# Substitutions in a minibinder against a TetR family regulator

The target was a TetR family transcriptional regulator from Actinomycetes, possibly a single domain of it.

Target sequence: MRIDAAQRIQKENRVRAAMDRLLRGEIPPGGGCDIKTLAREAGVDRTAFYGNRPCAHLRTEFEQRVQQLQDAGQTPDPKTAQIERLKSEIDKLRNRLNQANSTVEELSDFRTQALARLAAQHEEILRLRATPDPNTNIARLPPTRQKTIGPC

Starting binder sequence: GLEEELRRELEGFARSLRSKIEAKEREMREVEEEDLSEEAKRLLRAALAKAREAYEELLRDHEAFMEYAKKLPPPERIAHLALWVEIIRAAS

Predicted structure:
Amino acid sequence: MRIDAAQRIQKENRVRAAMDRLLRGEIPPGGGCDIKTLAREAGVDRTAFYGNRPCAHLRTEFEQRVQQLQDAGQTPDPKTAQIERLKSEIDKLRNRLNQANSTVEELSDFRTQALARLAAQHEEILRLRATPDPNTNIARLPPTRQKTIGPC
Amino acid sequence: GLEEELRRELEGFARSLRSKIEAKEREMREVEEEDLSEEAKRLLRAALAKAREAYEELLRDHEAFMEYAKKLPPPERIAHLALWVEIIRAAS
Repeated sequence: MRIDAAQRIQKENRVRAAMDRLLRGEIPPGGGCDIKTLAREAGVDRTAFYGNRPCAHLRTEFEQRVQQLQDAGQTPDPKTAQIERLKSEIDKLRNRLNQANSTVEELSDFRTQALARLAAQHEEILRLRATPDPNTNIARLPPTRQKTIGPC
Repeated sequence: GLEEELRRELEGFARSLRSKIEAKEREMREVEEEDLSEEAKRLLRAALAKAREAYEELLRDHEAFMEYAKKLPPPERIAHLALWVEIIRAAS
């Protein structure tokens, strides 16, 4: 009997502590201000909150306090705080992806322009070498290697 | 002389590319330890890998160009090195 009462009191204390955290907006990643998250944070089975179970009155209290915060329009509304956190995470991820993609685009553009300029200079060198004495010009023209330097 | 200065700048460029490659490899390892969904980790790693590959390809192009330039007579070699330096500076 006393062992059962002590266990019930400890469970209720854990539930009330978790409830207070959630209502302050301290919601874990992937959680919400709901019974599922409350049970997980308190380390109790969700079924304890329903029927004639010992924590059913705590579910009623939790739902009333959530409703009071929503009626008052106060921040942090647990769902509003969760939404803002997710938006911030999405923005951070978007920025990181954009930075990586921008690097690829900049390097691709640089490579395309560099290859074009190198090819143009190679052709100009060939043209200048073709201008002198006809009998020696053929012997002086080196193989065109600049276009085959890299796979690109 | 002029050729020595060009080569020193080109060595600096190669070191910069290797540093960028190492940075991308480090970023990819750090993604593994982040508190993110597996899908977000996969997308970030793929984008970072593509960026690393772009730097690696440019480093290979640089190395191929330097190897080709070694085979040129000195006036032509200096002209090709100078052009490559000019192109790198314009992109920076």

All the structures and binding effects described here came from computation, and none was measured.

## Along the target helix, from Thr103 to Gln121 and beyond

The first mutant carried p.Ala79His, in the binder's third helix, where the alanine only grazed the target's Gln121. Predicted affinity, with the starting sequence as reference, was maintained. The histidine lay against Gln121 and hydrogen-bonded to it, but a polar bond often does little more than replace bonds to water, which may be why it earned nothing. The starting design remained the parent sequence.

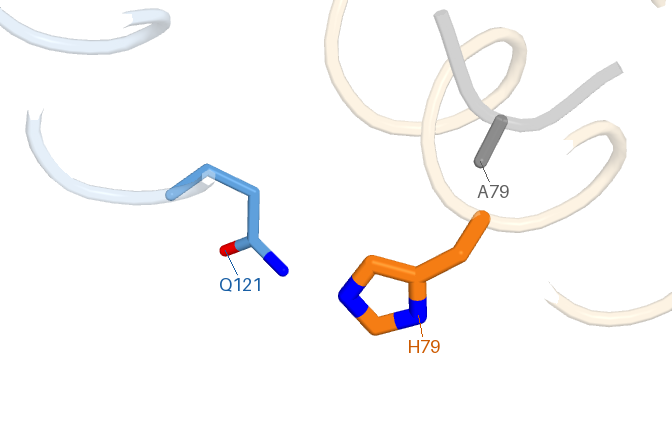
The site of p.Ala79His, with the old side chain in gray, the new one in orange and the target's Gln121 in blue. Throughout, dashed lines are the polar contacts of just the one model drawn; a bond that most other predictions lack is treated as absent in the text.

In the binder's second helix, p.Glu57Leu replaced a glutamate that lay along the target's Arg111 and formed a salt bridge with it. The substitution greatly helped predicted binding, and this mutant became the parent sequence. Leucine gave up the salt bridge but stayed against Arg111. An arginine has a long aliphatic stem that can suit a nonpolar neighbour, and with the binder's Asp61 already paired to its charge, a second acid may have been redundant.

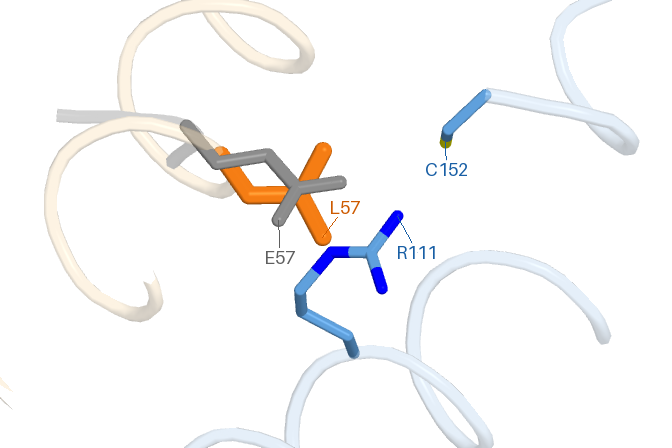
The binder's p.Glu57Leu beside the target's Arg111 and Cys152.

Further along that helix, p.Phe65Tyr added a hydroxyl to a ring resting on the target's Leu118. Per the model, binding moved sharply downward, and the parent sequence kept its phenylalanine. The tyrosine still met Leu118, so the contacts did not explain the loss. Perhaps the hydroxyl was poorly accommodated in this particular pose.

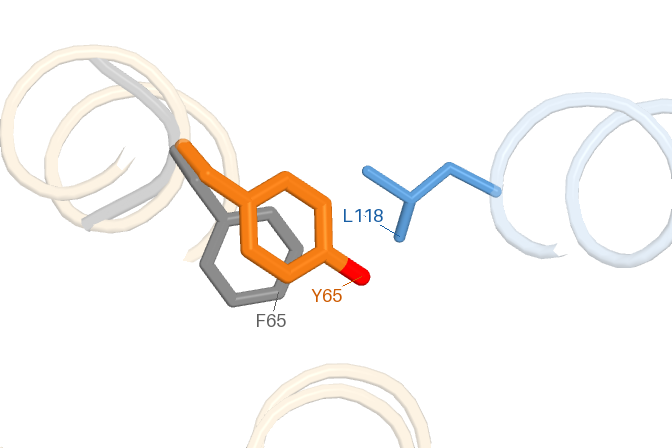
The site of p.Phe65Tyr at the target's Leu118, with the old binder laid onto the new pose.

Near the start of the binder's third helix, p.Pro75Glu replaced a proline that had no persistent contact with the target. The computed verdict was no change, and the substitution was set aside. The glutamate merely brushed the target's Thr136, probably too lightly to matter.

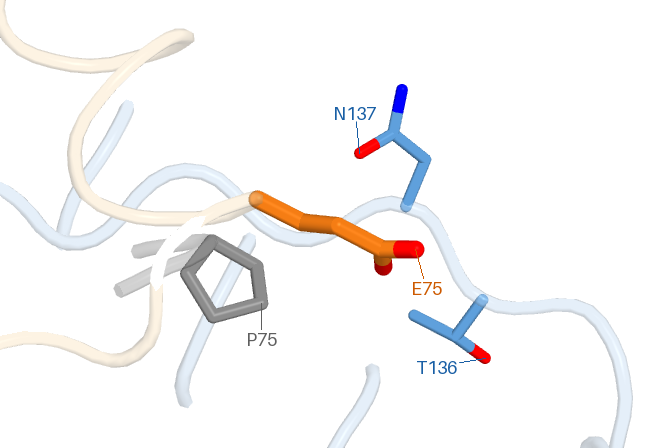
The binder's p.Pro75Glu with the target's Thr136 and Asn137.

The substitution p.Asp61Gln put a neutral amide in place of the second-helix aspartate that was salt-bridged to the target's Arg111. Predicted affinity decreased steeply from that of the parent sequence. The mutant could not be placed on the target with confidence, so its contacts could not be read. Loss of the charge pair was a likely cause, although the longer side chain may also have fitted badly.

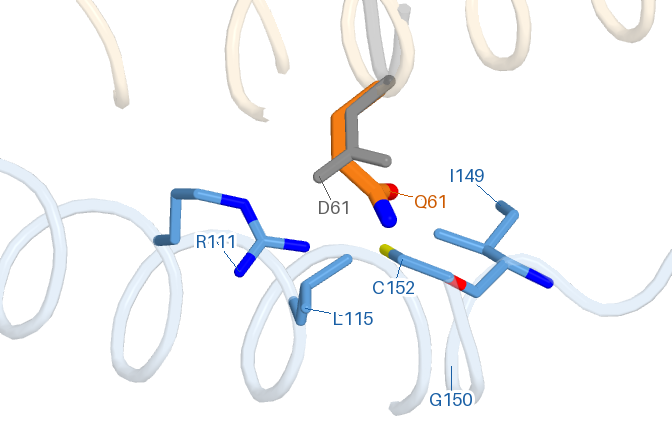
The p.Asp61Gln mutant laid onto the earlier pose, with the target's Arg111, Leu115, Ile149, Gly150 and Cys152.

Also in the second helix, p.Tyr55Leu removed a binder ring that spanned the target's Thr103 and Leu107. This hurt modelled binding and was not kept. Leucine reached only Leu107, and the binder's Leu57 lost its contact with the target's Arg111. The broad aromatic side chain apparently bridged neighbouring turns of the target helix in a way leucine could not.

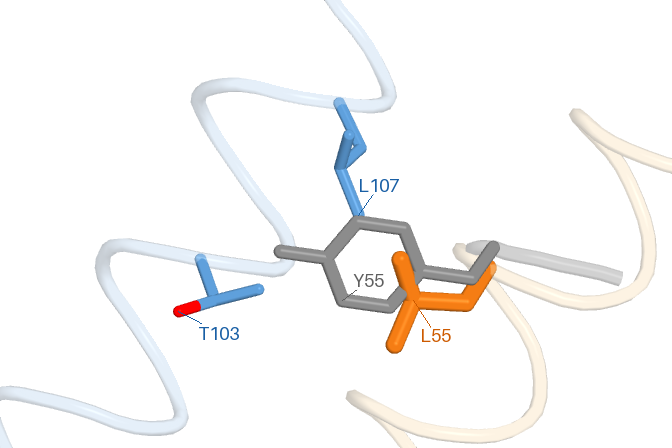
The binder's p.Tyr55Leu opposite the target's Thr103 and Leu107.

A double mutant combined p.Asp61Glu, at the aspartate paired with the target's Arg111, and p.Ala91Trp, at a third-helix alanine touching the target's Phe110. Computed binding fell far below that of the parent sequence, and no reliable pose emerged. Glutamate kept the charge but may have carried it too far out, or tryptophan may have crowded Phe110. Neither substitution could be blamed individually.

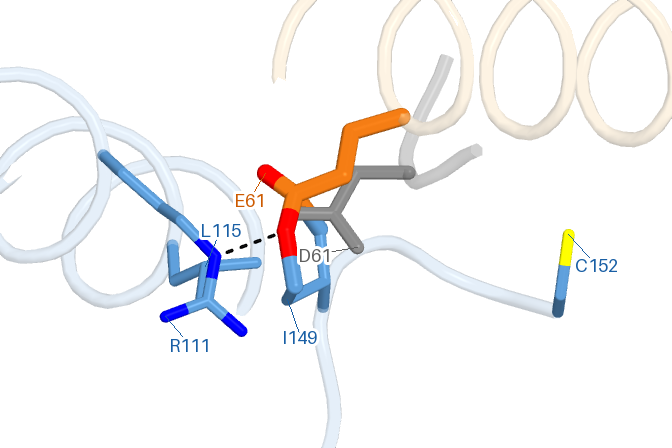
The binder's p.Asp61Glu among the target's Arg111, Leu115, Ile149 and Cys152.

## Around the target's His122 and Arg129

Late in the binder's second helix, p.Tyr68Ala cut back a tyrosine that leaned on the target's His122 and hydrogen-bonded to it. The predicted verdict was severe impairment, with no trustworthy bound arrangement. A methyl group offers neither the ring's surface nor its hydroxyl, so the tyrosine probably helped anchor this end of the helix.

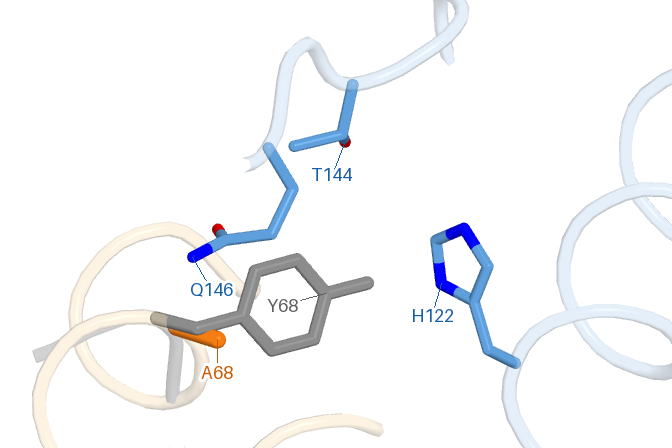
The p.Tyr68Ala mutant laid onto the earlier pose, with the target's His122, Thr144 and Gln146.

The next mutant paired p.Tyr68Ala with p.Leu57Lys, changing the binder residues that met the target's His122 and Arg111, respectively. Against the parent sequence, predicted affinity decreased, though less drastically than with p.Tyr68Ala alone. Lys57 still lay along Arg111 despite the like charge, presumably through its aliphatic stem. Ala68 made no lasting contact, and the binder's Ala51 came away from the target's Thr103. The missing tyrosine probably accounted for the loss, but the contacts did not show why it was milder here.

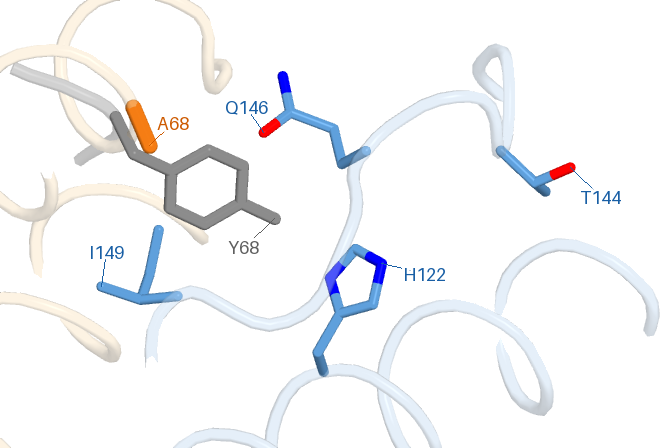
The p.Tyr68Ala site of the double mutant, with the target's His122, Thr144, Gln146 and Ile149.

In the binder's third helix, p.Glu76Trp replaced a glutamate that touched the target's Ile125 and formed a salt bridge with its Arg129. This neither helped nor hurt predicted binding, and the glutamate stayed. The indole spread over the target's Ile125, Leu128 and Arg129, so added nonpolar contact may have roughly paid for the lost charge pair.

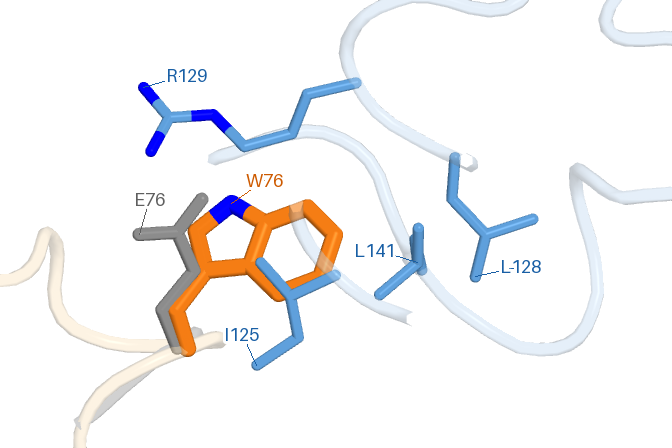
The site of p.Glu76Trp with the target's Ile125, Leu128, Arg129 and Leu141, the old binder laid onto the new pose.

## The middle of the helical face and its flanks

The substitution p.Leu83Gln changed a third-helix leucine nestled among the target's Arg117, Leu118 and Gln121. Per the model, binding moved far downward, and the mutant's position on the target became uncertain. Glutamine is close to leucine in size, so the likelier problem was burying a polar amide against a largely nonpolar surface.

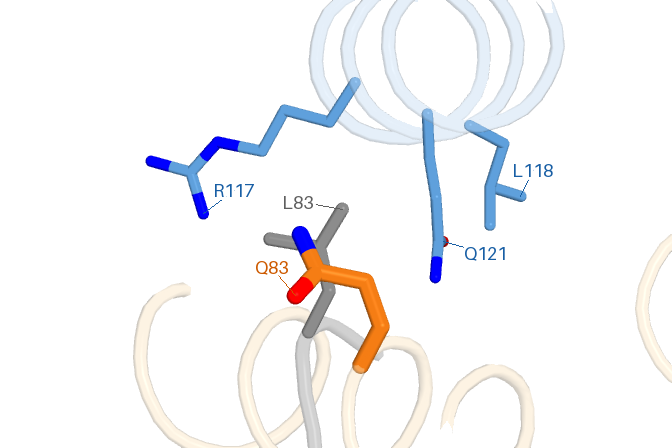
The binder's p.Leu83Gln among the target's Arg117, Leu118 and Gln121.

Back in the second helix, p.Ala54Glu replaced a binder alanine that sat against the target's Leu107. The computed verdict was strong impairment, and no dependable pose was found. The target's Arg111 lay nearby as a possible partner for an acid, but I suspect the site was too tight and too hydrophobic for a long, charged side chain.

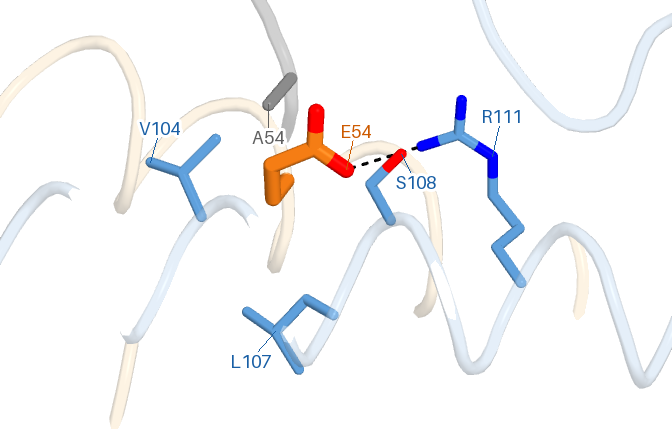
The binder's p.Ala54Glu with the target's Val104, Leu107, Ser108 and Arg111.

Another double mutant joined p.Asp61Gln to p.Glu76Tyr. The binder's Asp61 had paired with the target's Arg111, while its Glu76 had paired with the target's Arg129 and touched Ile125. Predicted affinity decreased greatly from that of the parent sequence, and the complex could not be modelled with confidence. Since p.Asp61Gln had done as much alone, it was sufficient to explain the result, and the tyrosine evidently offered no rescue.

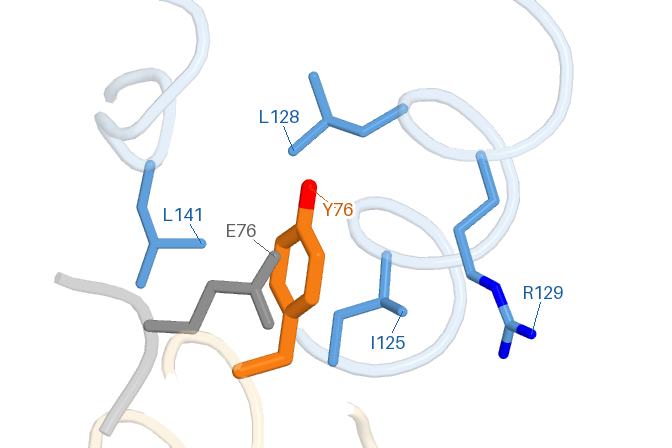
The binder's p.Glu76Tyr with the target's Ile125, Leu128, Arg129 and Leu141.

With p.Lys50Gly, the binder's second helix lost a lysine that only skimmed the target's Val104. This badly hurt predicted binding and left no convincing pose. So slight a contact hardly explained the drop. Glycine makes a backbone more flexible and is a poor helix former, so it may have loosened the helix that presents the binder's Ala54, Tyr55 and Asp61.

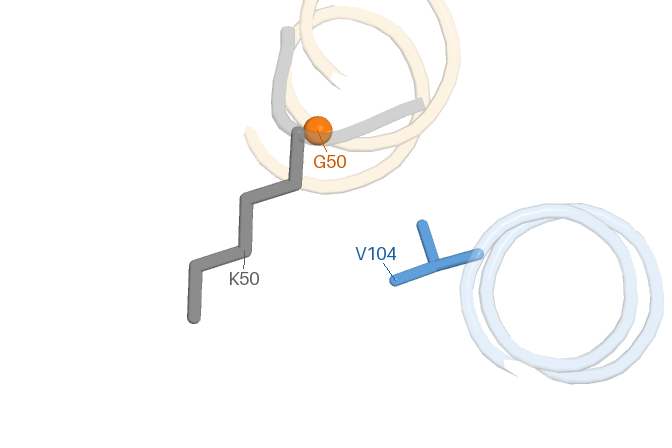
The binder's p.Lys50Gly near the target's Val104.

## The binder's loop near the target's Arg129

The substitutions p.Pro73Arg and p.Pro75Glu came together, one in the loop between the binder's second and third helices and the other early in the third. Neither proline had been in sustained contact with the target. Modelled binding moved upward, and both substitutions joined p.Glu57Leu in the parent sequence.

Arg73 ended up near the target's Arg129, ordinarily an unfavourable meeting of like charges, and Glu75 found no regular partner on the target. The binder's Leu72, however, now settled against the target's Ile125, so removing the prolines may have let the loop rearrange. Because p.Pro75Glu alone had been neutral, the gain presumably needed p.Pro73Arg, either by itself or as part of the pair.

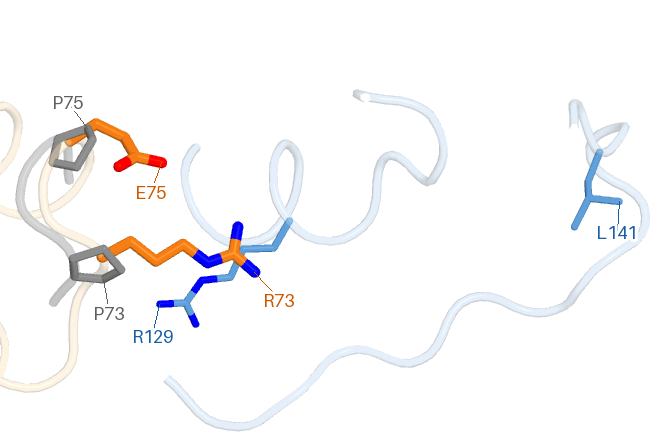
The binder's p.Pro73Arg and p.Pro75Glu with the target's Arg129 and Leu141.

## The patch at the target's Leu118 and the scaffold behind the interface

On this new parent sequence, p.Phe65Tyr was tried again, the second-helix phenylalanine now touching both Leu115 and Leu118 of the target. The predicted verdict was improvement, and the substitution was carried forward. Tyr65 kept only the Leu118 contact. Elsewhere, the binder's His80 gained a backbone hydrogen bond with the target's Gln121, while its Leu72 left the target's Ile125.

The same substitution had been strongly unfavourable in the earlier prediction, and the two backgrounds differed only at binder positions 73 and 75. The altered loop may have allowed a slightly different seating that accommodated the hydroxyl, though the ring's own contacts did not explain the reversal.

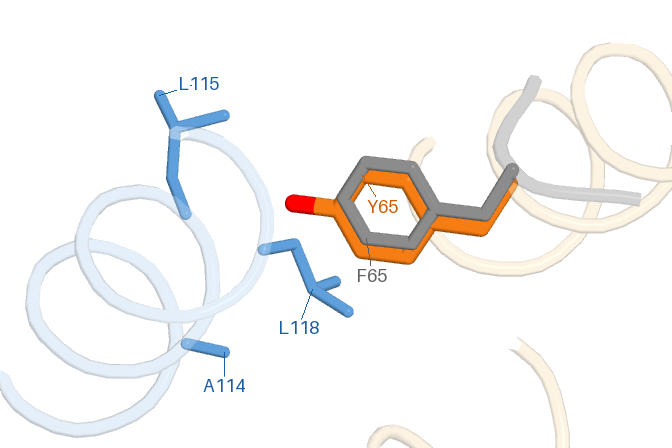
The binder's p.Phe65Tyr with the target's Ala114, Leu115 and Leu118.

In the third helix, p.Ile87Val shortened a binder isoleucine lodged among the target's Phe110, Ala114, Arg117 and Leu118. Predicted affinity was maintained, and the parent sequence kept isoleucine. Valine no longer reached Leu118 but held the rest of the patch, and the binder's Leu72 returned to the target's Ile125. A slightly smaller branched hydrophobic residue seemed adequate here.

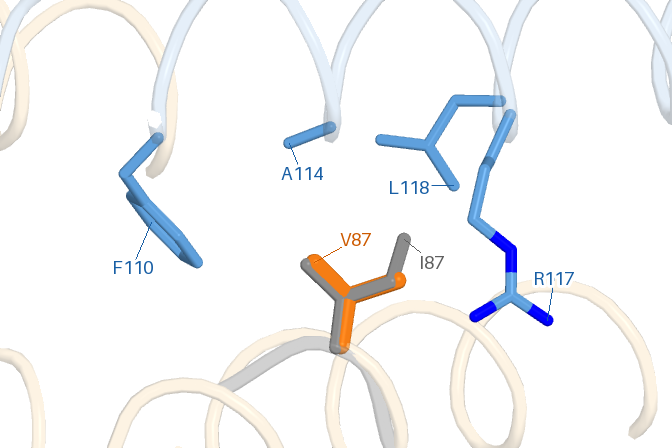
The binder's p.Ile87Val among the target's Phe110, Ala114, Arg117 and Leu118.

In the binder's first helix, p.Met28Glu replaced a methionine that made no consistent contact with the target. It neither helped nor hurt computed binding and was not adopted. The glutamate also stayed clear of the target, so the position was probably too remote to matter.

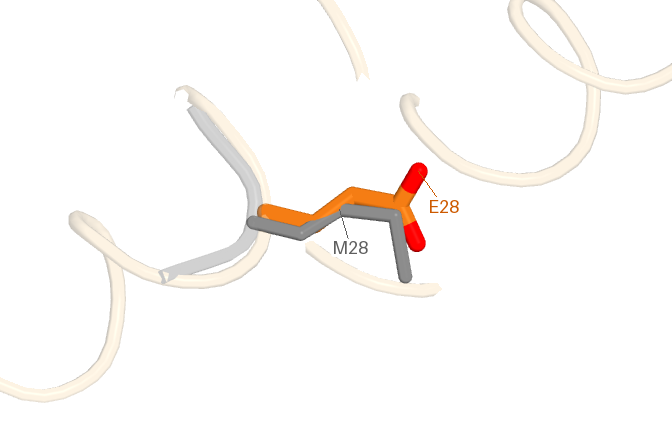
The site of p.Met28Glu, with no target residue close enough to be drawn.

## The interface as a whole

The best design carried p.Glu57Leu, p.Phe65Tyr, p.Pro73Arg and p.Pro75Glu. It was predicted to bind far better than the starting sequence, with a confidently modelled interface.

Final binder sequence: GLEEELRRELEGFARSLRSKIEAKEREMREVEEEDLSEEAKRLLRAALAKAREAYELLLRDHEAYMEYAKKLRPEERIAHLALWVEIIRAAS

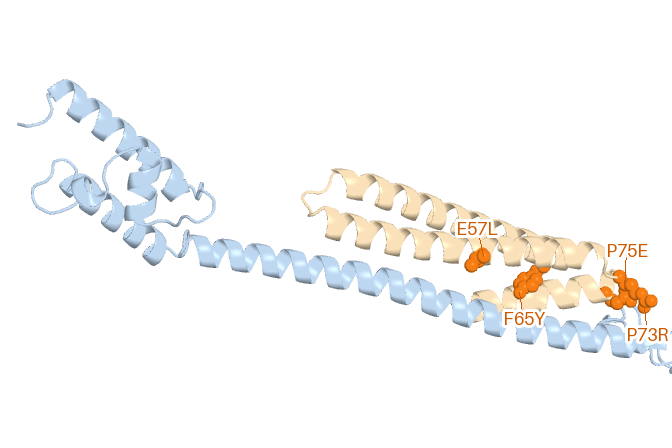
The whole final complex, with the target in pale blue, the binder in pale orange and the side chains that differ from the start as orange spheres.

The predictions favoured a binder that laid nonpolar side chains from two helices along the target's helical face. In the final model, the binder's Leu44 covered the target's Leu93 and Leu97, and its small Ala54 and aromatic Tyr55 met the target's Leu107. The binder's Leu58, Leu83, Trp84, Ile87 and Ala91 shared the target's stripe of Phe110, Ala114 and Leu118, with valine tolerated at binder position 87. The target's Arg111 was best served by leucine at binder position 57 together with aspartate at 61, and its His122 by tyrosine at binder position 68.

Around this core, the binder's Glu34, Glu86 and Glu76 paired with the target's Arg96, Arg117 and Arg129, respectively. Only Glu76 was varied, and tryptophan did about as well there. Tyrosine at binder position 65 was favoured only once Arg73 and Glu75 had replaced the prolines, so it is best carried over with them.

The predictions argued against polar or charged side chains at binder positions 54 and 83, against trimming the tyrosines at 55 and 68, against replacing Asp61, and against glycine within the second helix at position 50.